The target is a DUF2795 domain-containing protein from Lentzea.

Target sequence: METTEEDGETELRQVLDDLSYPADKVRIVICAEVHDLGTDLRRRLHHLPHRRYTSPSEVLDALSSGTTRP

Starting nanobody binder, numbered sequentially along its chain: EVQLLESGGGEVQPGGSLRLSCAASGFTFSKYVMSWYRQAPGKQREWVSTITLLLAALYAESVKGRFTISRDNAKNTLYLQMSSLRAEDTAVYYCAKDRYELVGRKVIFDDDPYWGQGTLVTVKP

Backbone model:
């Protein structure tokens, strides 16, 4: 569960902490670009549902839903 | 100072196409994220599409696959190519300049971006 995602989760968390909430998907993607988040992680953010997120934890929860193989 | 002028709206039949343009001035266009929003009669203004500084294109689910956002930084112009238009696409379309700034590491967004005047798109029943 935490193995290969550990470094990416830490980097992503730091970027998400550099944003004011509530924030929508667009602002999250912009923040990730401003802070040079890696391409793979930015691609994951592009697949977030378009809605308002109230915290970094809420964003991470949404991304966990989308990390399954299907 | 900052000016955004939309054009290209009009009346079109269902299934038709339109290309909207937004002429920008008063700022360094290439350094800003640009977006399209729309507002249908009696509804709240809704996000349509955004093009980022790294040219990532993001779309609302309702328009994905039918609309294409692009920009020409040499001409200070934002575009929205609209195809397969439907009656529910009828709205005033607004060009928007997203403002943000860095305070230390924090990226701070303004909740009230700069808006153009809008261009009306009417898709006939």
């Amino acid at each position: 569960m935490e193995t290969t995602e550990e470094d990416g989760e830490t980097e992503l968390r730091q970027v998400l902490d550099d944003l004011s909430y509530p924030a929508d998907k667009v602002r999250i993607v912009i923040c990730a670009e401003v802070h040079d988040l890696g391409t793979d992680l930015r691609r994951r953010l592009h697949h977030l549902p378009h809605r308002r997120y109230t915290s970094p934890s809420e964003v991470l929860d949404a991304l966990s839903s989308g990390t399954t193989r299907p | 100072e900052v000016q955004l002028l939309e054009s290209g709206g009009g009346e079109v039949q269902p299934g038709g196409s339109l290309r909207l343009s937004c002429a920008a001035s008063g700022f360094t266009f290439s350094k800003y994220v640009m977006s399209w929003y729309r507002q249908a009669p009696g509804k709240q203004r809704e996000w349509v599409s955004t093009i980022t500084l790294l040219l990532a294109a993001l779309y609302a689910e309702s328009v994905k696959g039918r609309f294409t956002i692009s920009r020409d930084n040499a001409k200070n112009t934002l575009y929205l190519q609209m195809s397969s238009l439907r009656a529910e696409d009828t709205a005033v379309y607004y060009c928007a300049k997203d403002r943000y700034e860095l305070v230390g590491r924090k990226v701070i967004f303004d909740d009230d971006p700069y808006w153009g005047q809008g261009t009306l798109v009417t898709v006939k029943p």

All structures and binding outcomes here are computed predictions, untested by experiment.

## Design 1

Is changing the binder's V to N at position 107 and F to I at position 109 harmful or helpful?

Harmful, by prediction, so the start remains the working design. There, binder V107 pairs its backbone with target D18 and rests against C31 and V34, while binder F109 lies against target L19, R27 and I30. The variant cannot be placed reliably, so its contacts are unknown. A polar amide and a smaller side chain may suit this largely nonpolar patch poorly.

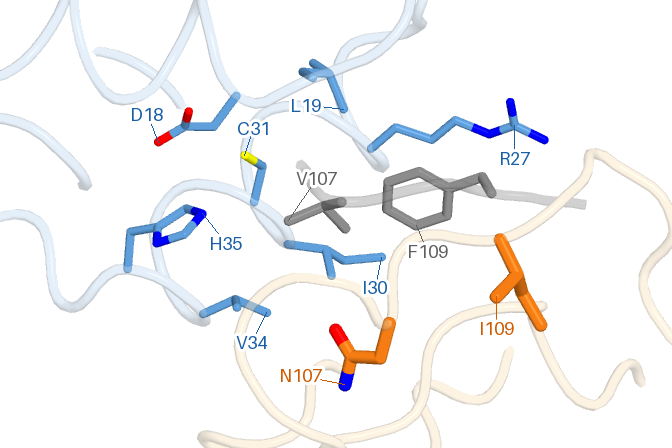
V to N at position 107 and F to I at position 109, overlaid on the earlier pose, with old side chains gray, new ones orange and target residues including D18, I30 and V34 blue. Throughout, dashed lines are the polar contacts of just the one model drawn; some don't hold up in repeat predictions, and the text doesn't count them.

## Design 2

What happens to binding with L to R at position 102 and K to R at position 106?

It is predicted to stay put, and neither change is kept. Binder R102 touches target V34 as leucine did, probably through its hydrocarbon stem. Binder R106 trades contact with target D18 for hydrogen bonds to S20 and the D17 backbone, while binder D110 loses its backbone bond to target R27. These shifts may cancel out.

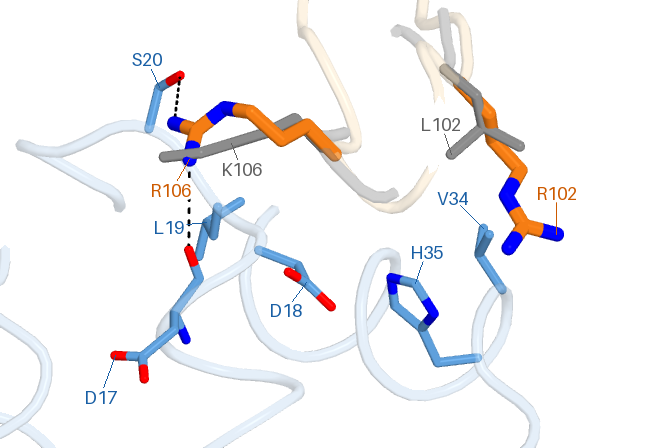
L to R at position 102 and K to R at position 106, near target D17, D18, S20 and V34.

## Design 3

In which direction do L to V at position 53 and D to I at position 98 shift affinity?

Upward; predicted affinity rises greatly, and this becomes the working design. The contacts do not explain the gain. Before and after, binder position 53 only grazes target E33 and binder position 98 only grazes target I30. Binder D110 even loses its backbone bond to target R27. Either change might help shape the binding loops.

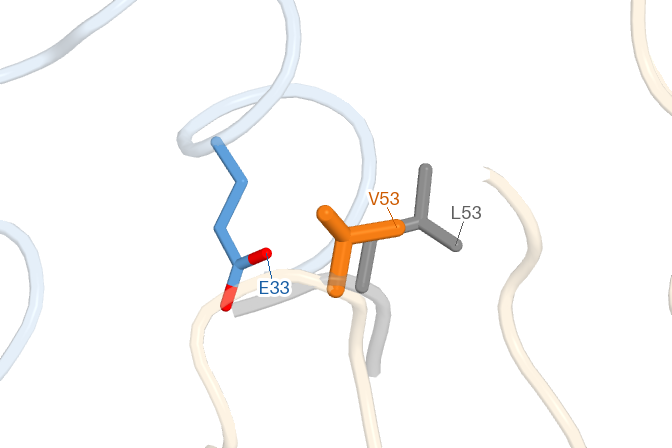
L to V at position 53, beside target E33.

## Design 4

What verdict describes the binding consequence of V to N at position 107 with F to E at position 109?

Decline. The predicted loss is large, and both changes are dropped. Binder N107 gives up valine's backbone pairing with target D18 and its fit against C31 and V34. Binder E109 touches target S20 and forms a salt bridge with R27, but leaves L19 and I30. Binder R105 also lets go of target D18. A new charge pair seems poor compensation for so much lost packing.

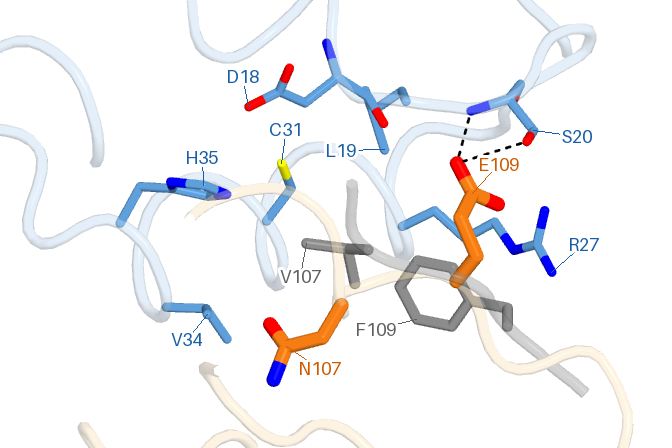
V to N at position 107 and F to E at position 109, near target D18, R27, C31 and V34.

## Design 5

With L to G at position 55 and D to H at position 110, is binding worse than in the working design?

No, the two are predicted to be comparable, and the working design stands. Binder position 55 has no lasting target contact as either residue. Binder H110 bonds to target R27, which aspartate only brushed, but does so through its backbone, so the side chain may matter little.

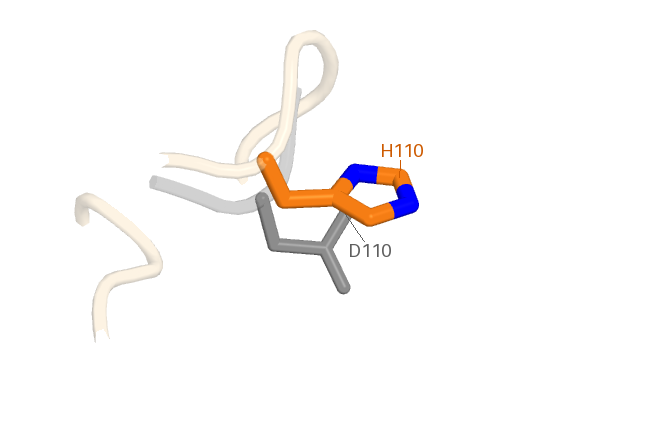
D to H at position 110, with no target residue close enough to draw.

## Design 6

Is K to N at position 31, together with E to T at position 101, harmful or helpful?

Neither, according to the prediction, so they are not carried forward. These binder positions, in the CDR1 and CDR3 loops, make no persistent contact with the target before or after. Their charges apparently contribute little to the interface.

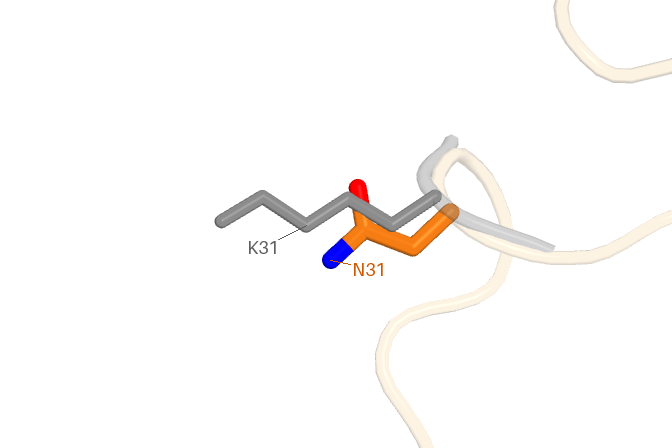
K to N at position 31, with no target residue within drawing range.

## Design 7

What happens to binding with Y to N at position 32 and Y to P at position 59?

It is expected to go up, and both changes join the working design. Binder position 32, in CDR1, still has no stable target contact. In CDR2, binder P59 keeps tyrosine's backbone hydrogen bond to target H50, while in CDR3, F109 slips off target L19. The contacts leave the gain unexplained. Proline might steady the backbone, but its effect cannot be separated from that of its partner.

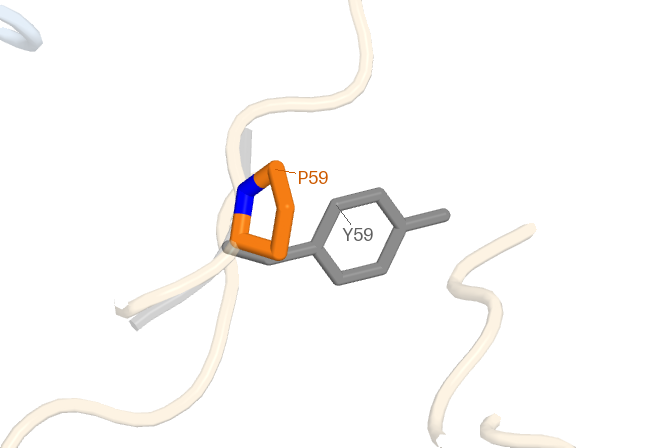
Y to P at position 59, with no target residue near enough to show.

## Design 8

Which way do Y to H at position 100 and D to L at position 111 move affinity?

Neither way; modelled affinity is about unchanged, and the working design stays. Binder H100 still meets target V34 but no longer reaches I30, and binder L111 cannot make aspartate's salt bridge with target R27. Binder F109 regains target L19. That may offset the losses, or the lost contacts may be worth little.

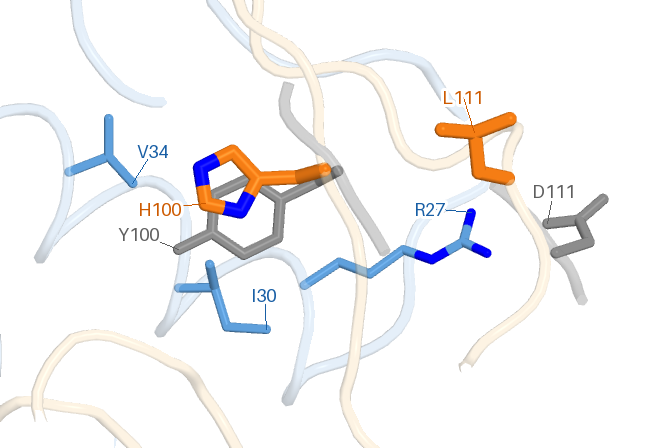
Y to H at position 100 and D to L at position 111, near target R27, I30 and V34.

## Design 9

What is the effect on binding of R to T at position 105 with D to Q at position 110?

None, as predicted, and neither is adopted. Binder T105 loses arginine's packing and salt bridge, but hydrogen-bonds to target D18 and keeps the backbone bond to H35, so a neutral polar group may suffice. Binder Q110, like aspartate, just skims target R27. Binder K106 and F109 gain contacts with target D17 and L19 respectively, while binder D111 loses its salt bridge.

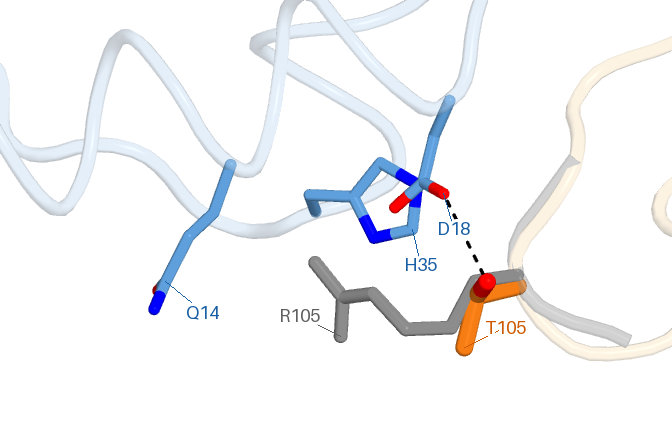
R to T at position 105, near target Q14, D18 and H35.

## Design 10

Do T to S at position 52 and R to G at position 105 leave binding worse than in the working design?

Yes, predicted binding is worse, so both are discarded. Binder S52 keeps the hydrogen bond to target E33 but, lacking threonine's methyl group, stops packing against it. Binder G105 retains only its backbone bond to target H35 and offers nothing to D18. Either loss could be responsible, even though binder F109 recovers target L19.

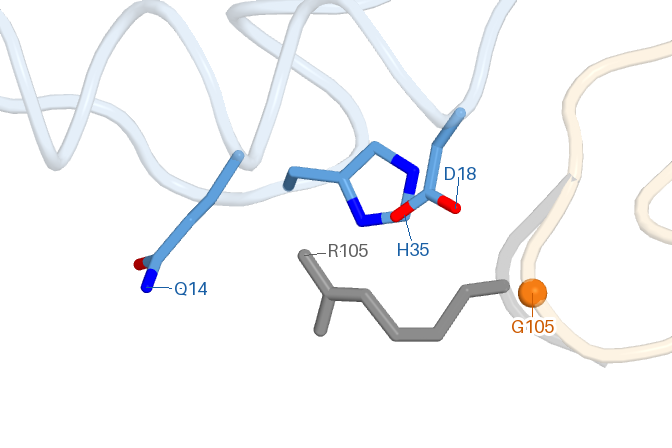
R to G at position 105, near target Q14, D18 and H35.

## Design 11

Is V to L at position 53, combined with F to A at position 109, harmful or helpful?

Harmful, in the prediction, and the working design is retained. The restored binder L53 makes a backbone bond to target E33. Binder A109 still touches target R27 but loses I30, and binder positions 106, 107 and 109 pick up contacts with target S20. Binder A56, L58 and D111 lose their links to target H46, V26 and R27 respectively. The missing ring is a plausible cause, though the reversal at position 53 may contribute.

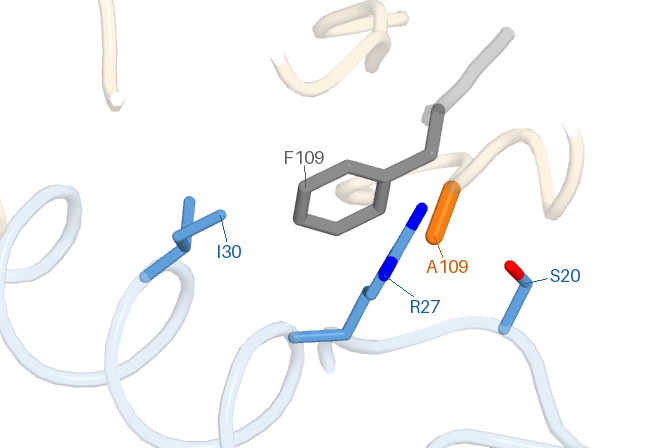
F to A at position 109, near target S20, R27 and I30.

## Design 12

What happens to binding with G to P at position 104 and D to Y at position 110?

It is predicted to go down, so neither change stays. Neither position engages the target much, before or after. However, binder R105 loses its salt bridge and packing with target D18 and its backbone bond to H35, although binder F109 regains target L19. Proline may forbid a turn that glycine allows, displacing its neighbour, but the tyrosine cannot be ruled out.

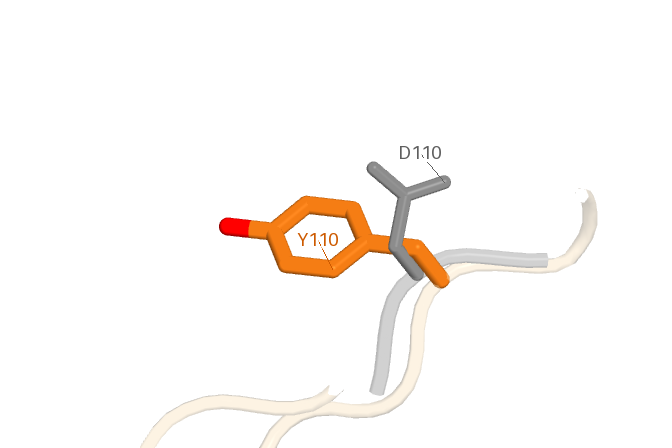
D to Y at position 110, with no target residue close enough to appear.

## Design 13

In which direction is affinity shifted by L to Y at position 54 and P to G at position 59?

Neither; computed affinity stays about level, and the working design holds. Binder Y54 preserves leucine's contacts with target E33, adds packing against R42 and hydrogen-bonds to D36. Binder G59 loses the backbone bond to target H50. A gain at one site may balance a loss at the other.

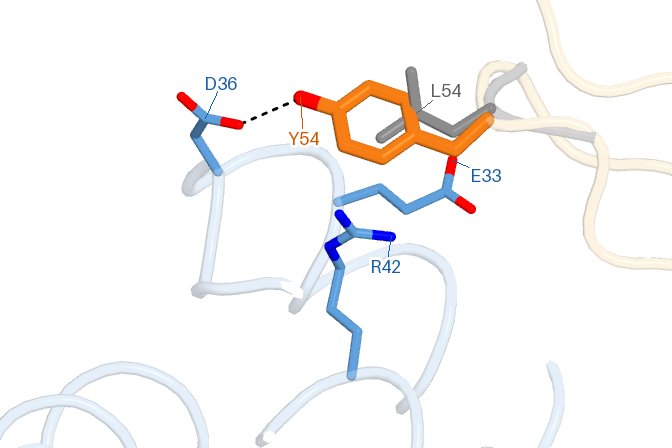
L to Y at position 54, near target E33, D36 and R42.

## Design 14

Which word sums up the effect on binding of T to V at position 50 with T to I at position 52?

Decline. Predicted binding falls steeply, and the pair is rejected. Binder V50 sits against target V26 as threonine did. Binder I52 touches target V29 and E33 but has no hydroxyl for the hydrogen bond to E33. Binder A56 and L58 also lose contact with target H46 and V26 respectively. The missing bond and added bulk may unsettle CDR2, though neither change is tested alone.

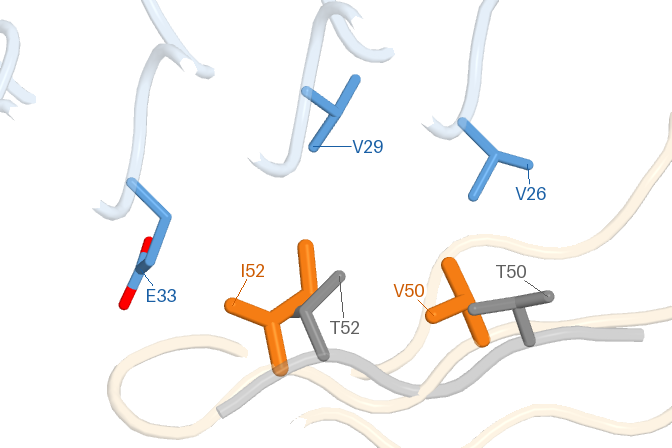
T to V at position 50 and T to I at position 52, near target V26, V29 and E33.

## Design 15

Is a variant with R to H at position 105 and K to R at position 106 worse at binding than the working design?

No, they are comparable in the prediction, so nothing is carried forward. Binder H105 replaces the salt bridge to target D18 with a hydrogen bond, still leans on that residue and keeps the backbone bond to target H35. Binder R106 shifts from target D18 to the D17 backbone. Again, a hydrogen bond seems able to stand in for the charge pair.

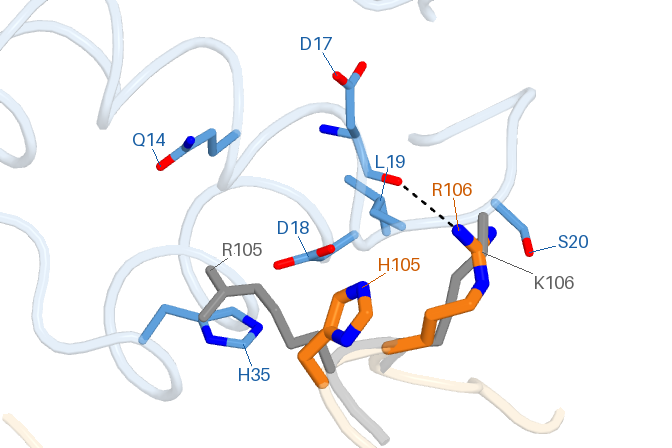
R to H at position 105 and K to R at position 106, near target D17, D18 and H35.

## Design 16

Is R to N at position 105, along with F to D at position 109, harmful or helpful?

Very harmful, by prediction, and both are set aside. Binder N105 stays against target D18 and H35 but lacks the salt bridge. Binder D109 forms a salt bridge with target R27 as binder D111 loses its own. Target I30 loses the phenylalanine ring, and binder V107 parts from target V34. A short acid probably cannot replace that nonpolar cover, though asparagine may share the blame.

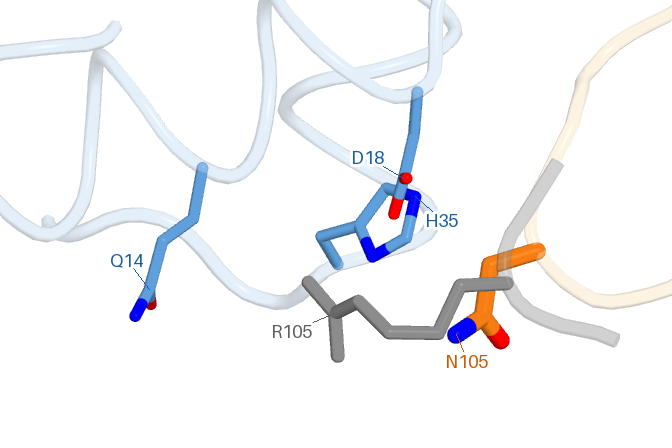
R to N at position 105, near target Q14, D18 and H35.

## Design 17

What happens to binding with R to S at position 105 and V to W at position 107?

It is expected to drop sharply, leaving the working design in place. Binder S105 hardly reaches target D18 and loses H35. Binder W107 keeps valine's contacts and adds a backbone bond to target S20, and binder K106 and F109 gain contacts too. Yet binder Y100 and L102 both come away from target V34. The bulky tryptophan may prop CDR3 off the helix, compounding the losses at position 105.

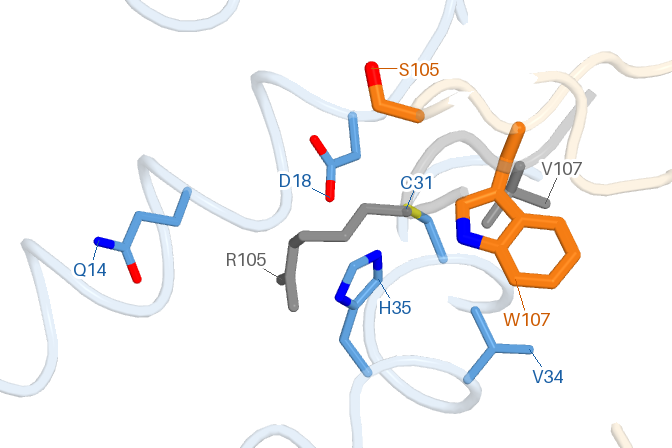
R to S at position 105 and V to W at position 107, near target D18, C31, V34 and H35.

## What this target wants

Design 7 is the best overall, with a confidently modelled interface and far better predicted binding than the start. It carries Y to N at position 32, L to V at position 53, Y to P at position 59 and D to I at position 98.

Final sequence: EVQLLESGGGEVQPGGSLRLSCAASGFTFSKNVMSWYRQAPGKQREWVSTITVLLAALPAESVKGRFTISRDNAKNTLYLQMSSLRAEDTAVYYCAKIRYELVGRKVIFDDDPYWGQGTLVTVKP

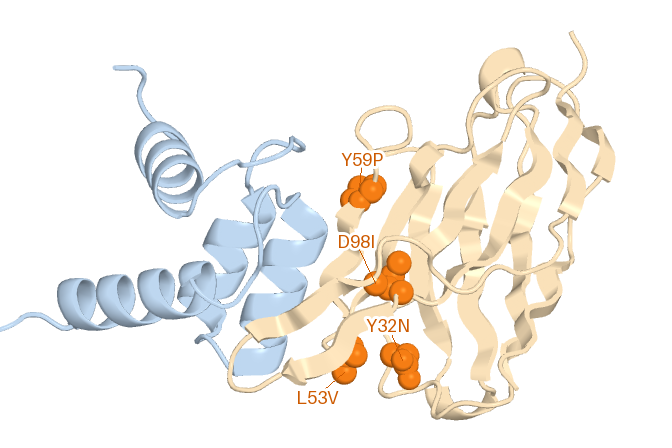
The whole final complex, with the target pale blue, the binder pale orange and side chains that differ from the start as orange spheres.

The predictions favor nonpolar cover for the target helix bearing V26, I30, C31 and V34, flanked by polar contacts. In the binder's CDR3, that means a compact valine at 107, its backbone paired with target D18, and an aromatic phenylalanine at 109. Binder position 105 appears to need a side chain that bonds to target D18, as arginine, threonine and histidine do. Around CDR2, the predictions favor threonines at 50 and 52, the latter hydrogen-bonding to target E33, with binder W47 and L58 helping to cover target V26.

Binder positions 31, 55, 100, 101, 102, 106 and 111 look tolerant of the changes tried. The predicted gains come from positions with little side-chain contact, so residues around the interface deserve attention too.

Because changes come in pairs, single-position lessons remain inferences. With that caution, the predictions argue against polar or oversized residues at binder position 107, smaller or acidic ones at 109, proline at 104, very short side chains at 105, and removing the hydroxyls at 50 and 52 together.